Designing a nanobody against a Stenotrophomonas fimbrial protein

Target sequence: MKNRFIPHSLLALAFAGCSAMHVNASELKVSGSIHPSACELSVNGNEFTIPQQDLDKLPPDRSTELSTITLPGTVTCAFPARFGLQFADTATVDGGFDDIFHIYPSNDSSKSLGWYEVHLTNGQADAKSYPFARRKLDNNAMTLDNKVRSKDHDHVMVLAGGSTLSGARHATFDINITPSLKPRGEFDAVNEVDIVGQMVMELLYL

Starting nanobody, numbered sequentially along its chain rather than by an antibody scheme: EVQLVESGGGVVQPGGSLRLSCVASRITVSDYPMAWYRQTPGNQRDWLATITPSGGTQYADSVKGRFTVSRDNAKNTVYLQMNSLRPEDTALYYCRDSDNDYWGQGTLVTVSS

Co-folded model of the target and the binder:
Amino acid sequence: MKNRFIPHSLLALAFAGCSAMHVNASELKVSGSIHPSACELSVNGNEFTIPQQDLDKLPPDRSTELSTITLPGTVTCAFPARFGLQFADTATVDGGFDDIFHIYPSNDSSKSLGWYEVHLTNGQADAKSYPFARRKLDNNAMTLDNKVRSKDHDHVMVLAGGSTLSGARHATFDINITPSLKPRGEFDAVNEVDIVGQMVMELLYL
Amino acid sequence: EVQLVESGGGVVQPGGSLRLSCVASRITVSDYPMAWYRQTPGNQRDWLATITPSGGTQYADSVKGRFTVSRDNAKNTVYLQMNSLRPEDTALYYCRDSDNDYWGQGTLVTVSS
């Protein structure tokens, strides 16, 4: 019998990493439901880390916006499929906002040291460009917007017309991550732990 | 302790406008994401709008195009301009910073004819 048990503490797959903010990058692949048109989501990265030298340069009395990190993403399907993407923050900050992601020390995801914003750009489906939209799951209403929300179980991000109408076999896009840190004087003694930003991305069929 | 004091609520007819204010102390509003929420009795608080230090804004779909969040850094104040008000906008309105884990008293907006 090969079914032993699946540990309850699944490793939260973090995606987001880049050479500017992280020592190592890895690929994260996320798949939705298993069907004949099964799709695979691929993103080059699983987390980002803020280097110590960037922390040493922070002003003590004001916030700092850091350089944008761009990660390419792809969705590849065996057959044309209608799909979208959902995102979730891994931070457990109490009372956290719905539309930003948090940056936290790797040993305490409830402690916010900053935030990051996520925007999707350069969306293509089957080699044609389409705008991003937020599509409501219960009534299919769409709002054109390329900003990703960190708490949005009621919507999915789509390529409007590309991944929604006749569907797509292949989609490409850029994930743009813009980190910001709180005033340096507001956080102490983090020199011995990594400061990270992390998200979960899930592909959903429509 | 950080304090955020909401004001500017009142009674207004449908189609009317109000501007809410959130005056902050012991926190600099230009250094943190700031947001507006609202709550009707018996319901969870609903997110409405966020403004970030860079000046970027984001809105819930229910208020996009009618509400505008803005900030006056010299007064350490965040605003919510509410236009084209509807009866379903009747609620207690709160502001928050990104790190705050408590809710103040809020400011009441009533939209009725």

All structures and binding outcomes here are computed predictions, not measurements.

1. The binder's Tyr32 rests against target Lys182 and hydrogen-bonds to Glu186, while its Asp101 lies against the like-charged target Asp94. Could Y32Q with D101N cost the binder some of its grip? Yes, the predicted grip loosens greatly. The mutant has no reliable placement on the target, so its contacts cannot explain the loss or assign it to either replacement.

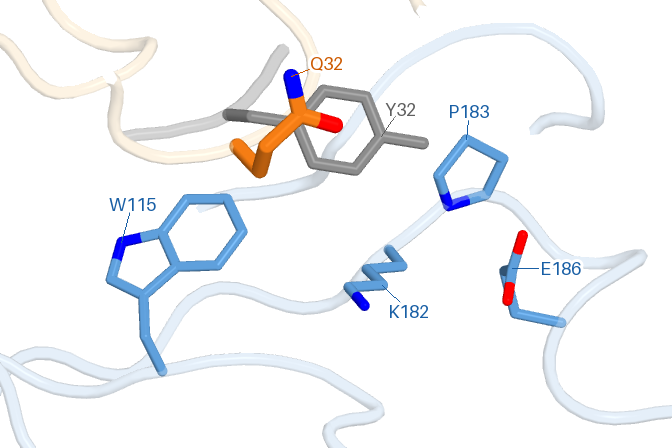
Y32Q near target Trp115, Lys182, Pro183 and Glu186, with the old side chain gray, the new one orange and target residues blue. The close-ups each come from a single predicted structure, whose polar contacts are dashed; the text goes by what most predictions agree on, which may be fewer bonds.

2. Binder Pro53, in CDR2, touches target Trp115, and binder Ser98, in CDR3, touches Phe97. Tighter or looser binding after P53H and S98Y? Much looser, by prediction. Yet His53 adds target Glu65 and a hydrogen bond to Ser180, and Tyr98 spreads across Phe97, Ile100, His102, Ser112, Gly114, Trp115 and Lys182. These contacts do not explain the result: touching more need not mean fitting better.

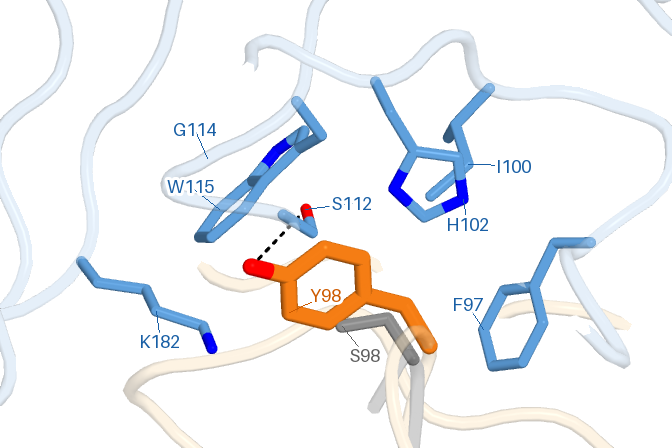
S98Y with target Phe97, Ile100, His102, Ser112, Trp115 and Lys182.

3. Binder Asp31, in CDR1, meets target Arg62 and Pro183 and hydrogen-bonds to the Ser63 backbone; binder Asn100 only grazes Asp94 and Gly95. Is D31L with N100G something I'd regret ordering? Probably; predicted binding gets worse. Leu31 keeps both neighbors but loses the hydrogen bond, and Gly100 brushes only Asp94. The lost bond or a more flexible CDR3 might contribute, but neither is tested alone.

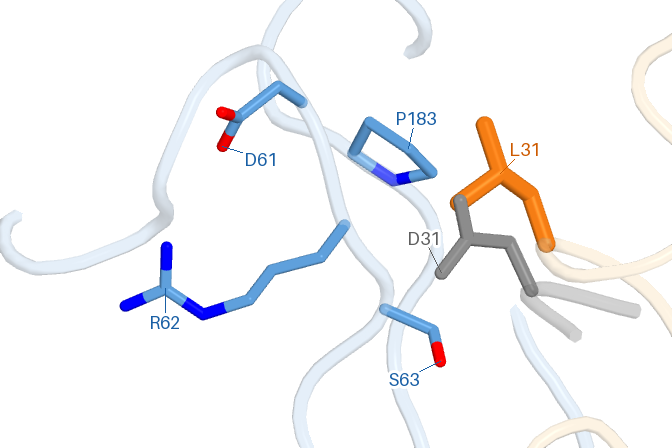
D31L with target Asp61, Arg62, Ser63 and Pro183.

4. Binder Gln58, in CDR2, lies against target Asp99 and Lys147 and hydrogen-bonds to Asp145. Could Q58H weaken the binder's hold? No, the modelled hold tightens. His58 hydrogen-bonds to both aspartates and touches Lys147 and Arg149. Its ring, with two nitrogens available for hydrogen bonding, seems to suit this patch of mixed charges. This mutant becomes the incumbent, the design on which further replacements are made.

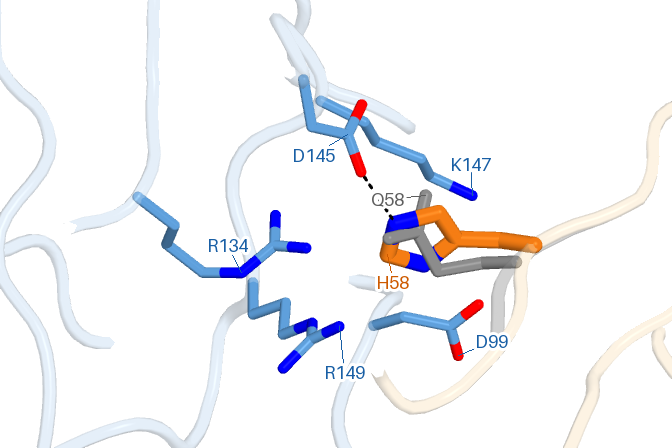
Q58H with target Asp99, Arg134, Asp145, Lys147 and Arg149.

5. Binder Ser30 scarcely reaches target Ser63, and binder Pro53 sits against Trp115. Tighter or looser after S30G and P53K? The prediction is far looser, with no dependable bound arrangement. Both replacements allow more backbone freedom, which could unsettle the loops, though there are no contacts to support that inference. The incumbent stays.

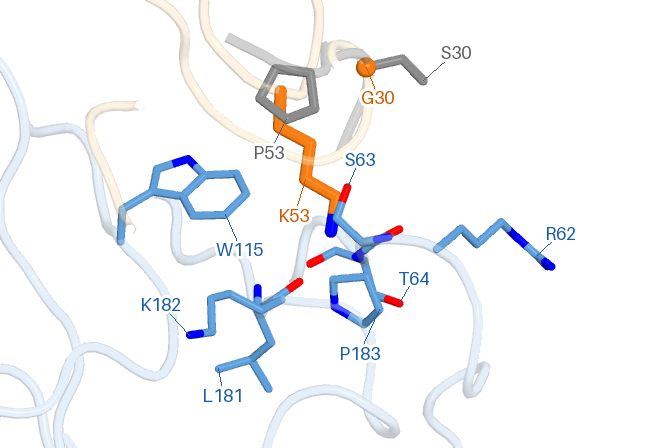
P53K and S30G laid onto the earlier design's pose, near target Arg62, Ser63, Trp115 and Lys182.

6. Binder His58 hydrogen-bonds to target Asp99 and Asp145, and the backbone of binder Tyr59 bonds to Arg149. Would I regret ordering H58D with Y59H? No, the pair improves predicted binding. Asp58 forms salt bridges with target Lys147 and Arg149, His59 keeps the backbone bond, and binder Tyr32 settles against Pro183 and Glu186. The bridges may outweigh repulsion from the two target aspartates, although credit belongs to the pair. Both replacements carry forward.

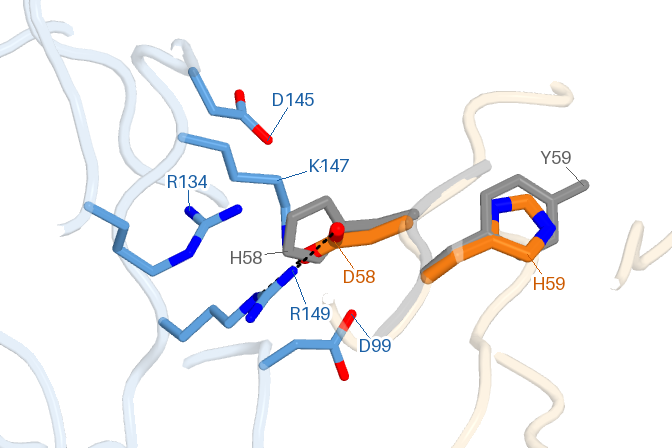
H58D and Y59H with target Asp99, Arg134, Asp145, Lys147 and Arg149.

7. Binder Thr28 has no lasting target contact, whereas binder Asp31 touches Arg62 and Pro183 and hydrogen-bonds to Ser63. Could T28I with D31G cost some grip? Yes, the computed grip loosens. Ile28 just brushes target Asp61, Gly31 only skims its surroundings, and binder Asp99 no longer lies snugly against Lys182. Removing the side chain at 31 plausibly leaves this edge undersupported.

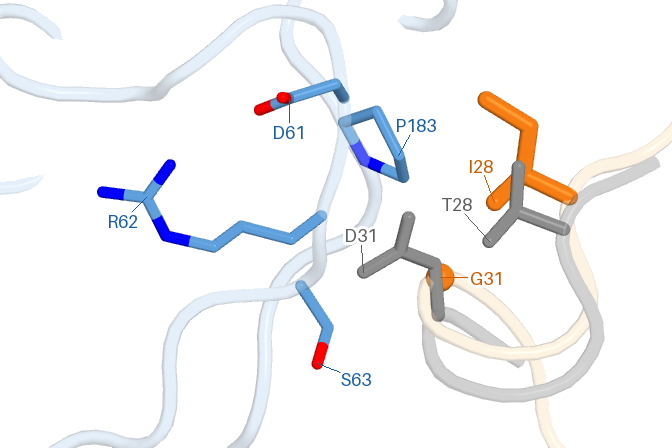
D31G and T28I with target Asp61, Arg62, Ser63 and Pro183.

8. Binder Ser54, in CDR2, makes only glancing contact with target Glu65. Does S54L make binding tighter or looser? Looser, in the prediction. Leu54 presses against Glu65, while binder Tyr32 loses Pro183. A hydrocarbon side chain is probably a poor neighbor for a carboxylate that prefers water or polar partners.

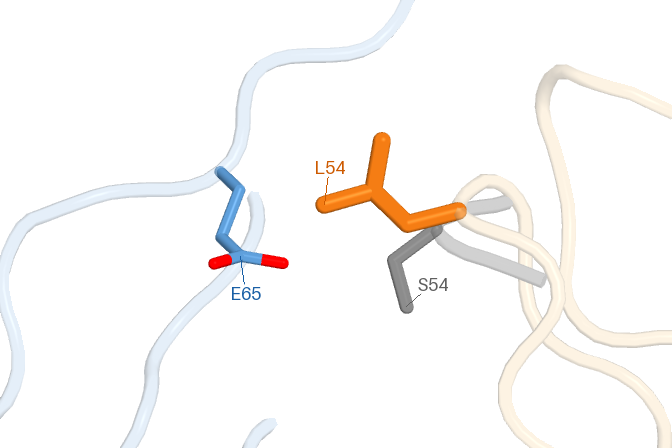
S54L beside target Glu65.

9. Binder Asp31 still engages target Arg62, Ser63 and Pro183, and binder Thr52 lightly brushes Trp115 and Glu117. Is D31G with T52Y an order I'd regret? Probably; predicted binding gets much worse. Tyr52 hydrogen-bonds to target Asp99 and Lys147 and touches Ile100 and Glu117, but Gly31 makes almost no contact and binder Tyr32 no longer rests on Glu186. Glycine at 31 has now featured in two losses, making it a suspect without isolating it.

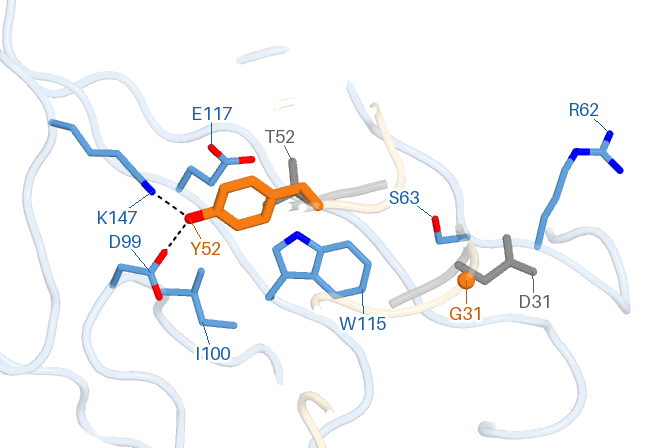
D31G and T52Y with target Arg62, Ser63, Asp99, Ile100, Trp115, Glu117 and Lys147.

10. Binder Thr52 hardly reaches target Trp115 and Glu117, while binder Asp99, in CDR3, forms a salt bridge with Lys182 but sits near the like-charged Glu186. Could T52Y with D99L loosen the grip? No, it is predicted to tighten. Tyr52 lies against target Ile100, Trp115, Glu117 and Lys147, and Leu99 against Ser112, Gly114, Trp115 and Lys182. Binder framework Tyr37 gains target Phe97 and Asp99, though binder Tyr32 and Pro33 give up some contacts. Covering Trp115 and easing repulsion probably repay the lost bridge. This mutant is the new incumbent.

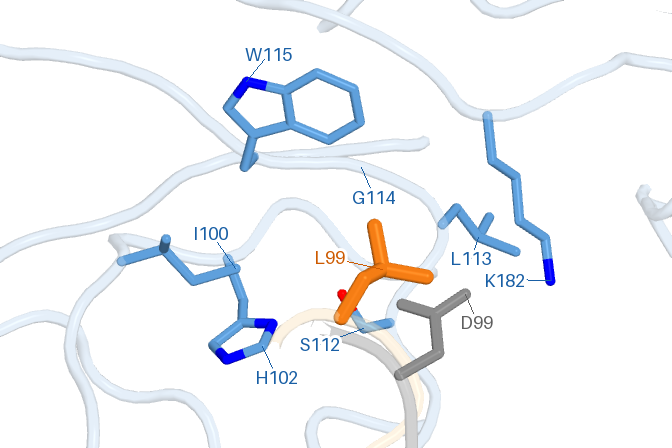
D99L with target Ile100, His102, Ser112, Gly114, Trp115 and Lys182.

11. Binder Asp58 forms a salt bridge with target Arg149; binder Arg96, in CDR3, forms one with Asp99 and hydrogen-bonds to the Phe97 backbone. Tighter or looser after D58E and R96W? The modelled binding is far looser. Glu58 bridges to both target Lys147 and Arg149, but Trp96 merely skims Asp94 and Asp98, and binder Tyr37 and Arg45 lose target Asp99 and Phe97, respectively. Removing a positive charge beside this acidic loop is the likelier cause.

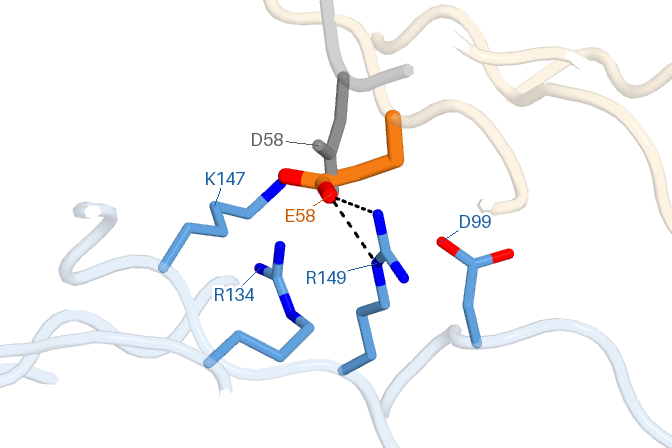
D58E with target Asp99, Arg134, Lys147 and Arg149.

12. Binder Asp58 touches target Lys147 and pairs with Arg149, while binder Ser98 now hydrogen-bonds to Asp99 and touches Ile100. Would I regret D58Q with S98K? Probably; binding is expected to worsen. Gln58 trades its salt bridge for a hydrogen bond. Lys98 bridges to target Asp98 and Asp99, but binder Tyr37 loses Phe97 and Asp99. Either the missing charge at 58 or crowding at 98 could be responsible.

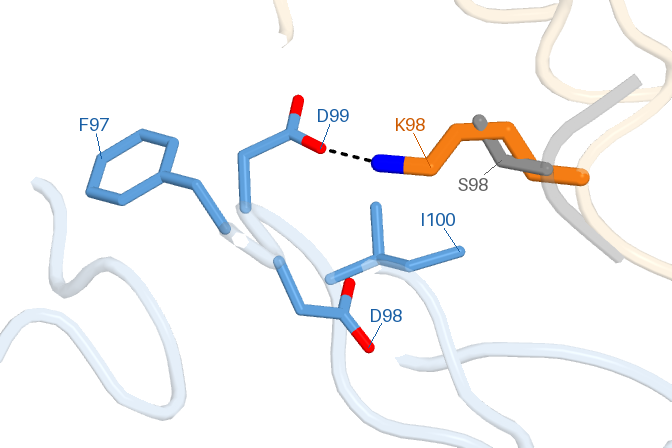
S98K with target Phe97, Asp98, Asp99 and Ile100.

13. Binder Pro33, in CDR1, nestles against target Ile100 and Trp115, and binder Ser98 meets Asp99 and Ile100. Could P33E with S98Y cost the binder its hold? Yes, the predicted hold weakens sharply, and no trustworthy placement emerges. A charge against hydrophobic residues and extra bulk at 98 are both plausible culprits, but contacts cannot settle it.

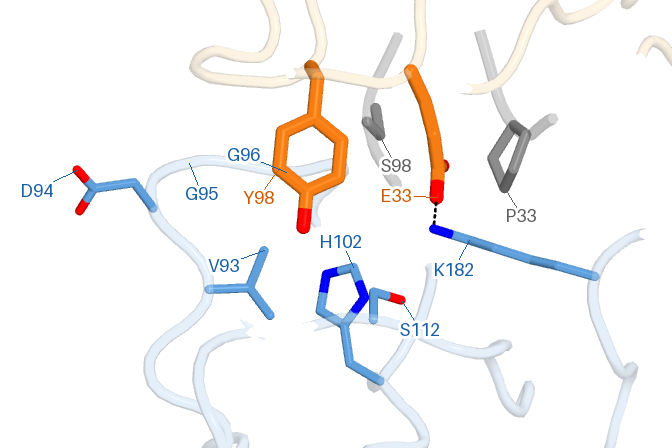
S98Y and P33E near target Val93, Asp94, Gly95, His102, Ser112 and Lys182.

14. Binder Tyr32 hydrogen-bonds to target Glu186, and binder Thr50, in CDR2, to Asp99. Tighter or looser after Y32N and T50S? Looser, as computed. Both bonds survive, but binder Tyr37 loses target Asp99 and binder Arg45 loses Phe97, despite new contacts from binder Trp47 and Tyr52. The larger original side chains may help seat the binder in ways that hydrogen bonds alone do not.

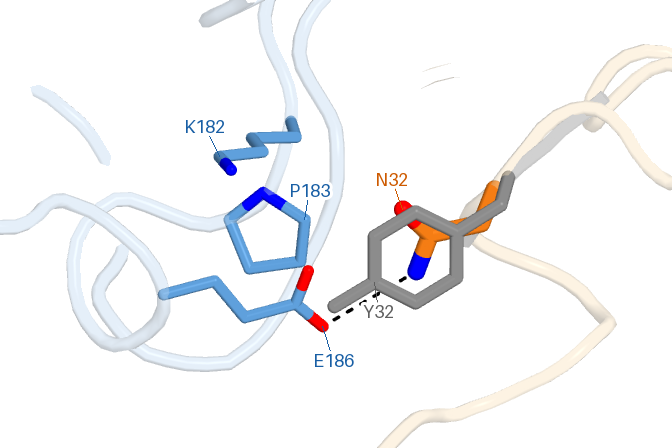
Y32N with target Lys182, Pro183 and Glu186.

15. Binder Ser30 grazes target Ser63, and binder Asp31 bonds to that residue's backbone while touching Arg62 and Pro183. Is S30Q with D31F something I'd regret ordering? Not really; predicted binding is about unchanged. Gln30 finds no stable partner, Phe31 lies against all three target residues, and binder Tyr32 exchanges its Glu186 bond for contact with Lys182. An aromatic face can apparently stand in for the hydrogen bond at 31. The incumbent stays.

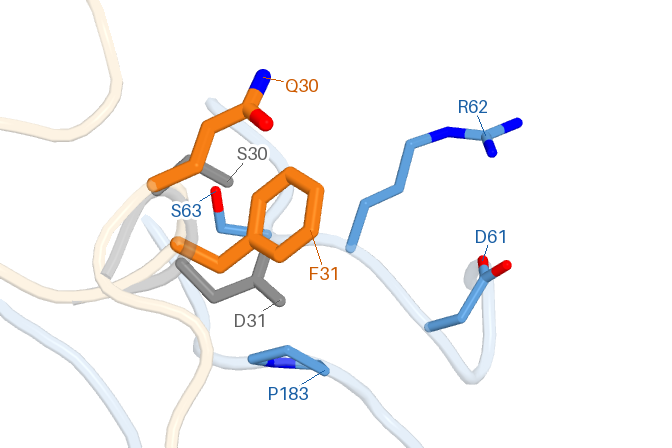
D31F and S30Q with target Asp61, Arg62, Ser63 and Pro183.

16. Binder Pro33 and Tyr52 both touch target Ile100 and Trp115, and Tyr52 also reaches Glu117 and Lys147. Could P33I with Y52T cost some grip? Yes, the modelled grip loosens greatly. Ile33 keeps its neighbors and adds target Phe97, but Thr52 only brushes Glu117, and binder Tyr37 and Arg45 lose target Asp99 and Phe97. Losing the ring's coverage may hurt, though the replacement at 33 could matter as much.

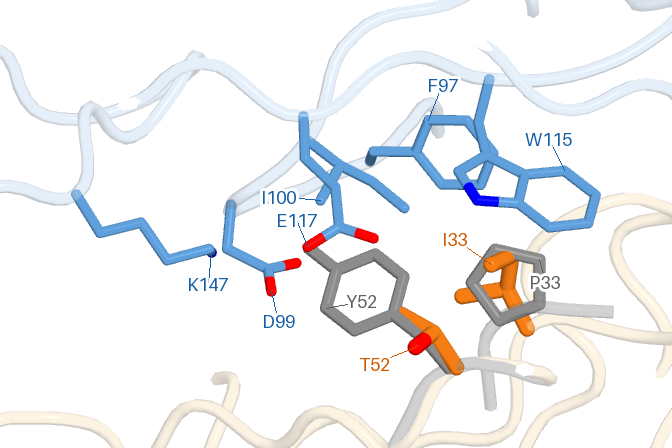
P33I and Y52T with target Phe97, Asp99, Ile100, Trp115, Glu117 and Lys147.

17. Binder Asp31 sits against target Arg62 and Pro183 and bonds to the Ser63 backbone. Tighter or looser after D31W alone? Neither, really, in the prediction. Trp31 bonds instead to the backbone of target Asp61 and touches Pro183 and Glu186, while binder Arg96 loses its bond to Phe97. Gains and losses seem to balance, so the incumbent keeps Asp31.

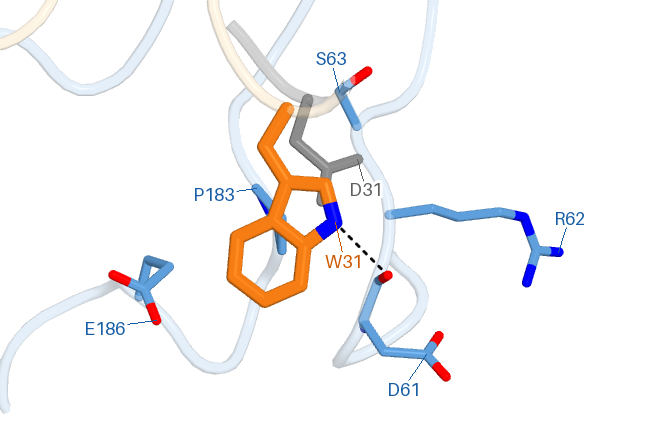
D31W with target Asp61, Arg62, Ser63, Pro183 and Glu186.

18. Binder Pro33 rests on target Ile100 and Trp115. Would I regret ordering P33I by itself? Probably; predicted binding gets far worse. Ile33 touches the same residues, yet binder Tyr37 loses target Asp99. Hydrophobicity is evidently not enough: proline's compact ring and constrained backbone probably set the fit. This replacement alone could account for the loss in mutant 16.

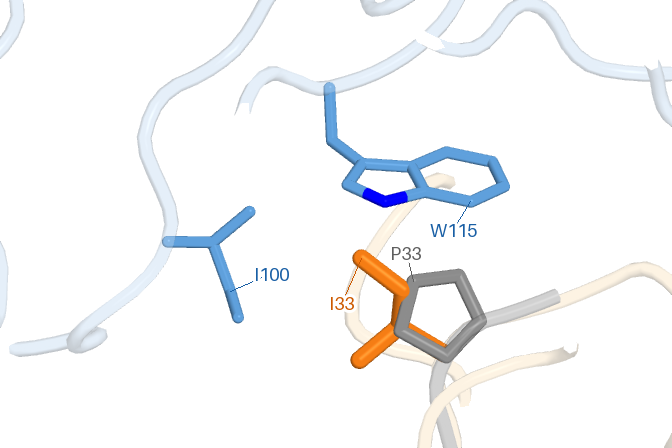
P33I with target Ile100 and Trp115.

The best design is mutant 10, which carries T52Y, Q58D, Y59H and D99L relative to the start. It is predicted to bind far better than the starting nanobody, with a confidently modelled interface.

Final sequence: EVQLVESGGGVVQPGGSLRLSCVASRITVSDYPMAWYRQTPGNQRDWLATIYPSGGTDHADSVKGRFTVSRDNAKNTVYLQMNSLRPEDTALYYCRDSLNDYWGQGTLVTVSS

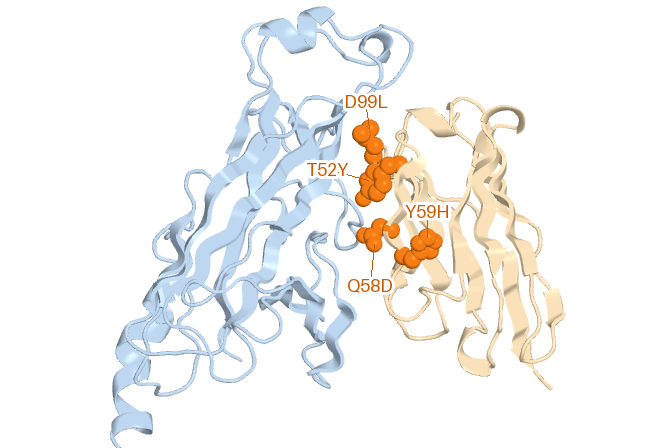
The whole final complex, with the target pale blue, the binder pale orange and side chains that differ from the start as orange spheres.

The predictions favor covering target Ile100 and Trp115 with a close-fitting nonpolar surface. Binder Pro33 has the clearest support, joined by Pro53 and by Tyr52 and Leu99, which succeed as a pair.

At the target's loop around Phe97 and Asp99, they favor keeping binder Arg96 for its positive charge and Tyr37, Thr50 and Ser98 as hydrogen-bond donors, with framework Gln44 and Arg45 against Phe97. Several losing mutants break the contact between binder Tyr37 and target Asp99.

Near target Arg134, Lys147 and Arg149, they favor acidic side chains at binder 58 and 61, with the backbone of His59 bonding to Arg149 and binder Lys64 pairing with target Asp145. At the CDR1 edge, they favor keeping Tyr32 beside target Glu186, while binder position 31 accepts aspartate or an aromatic ring.

The predictions argue against isoleucine at binder 33 and leucine at 54, each tested alone. Less certainly, because these changes come in pairs, they disfavor glycine at 31, a smaller residue at 32, tryptophan at 96, a large residue at 98 and replacing Pro53.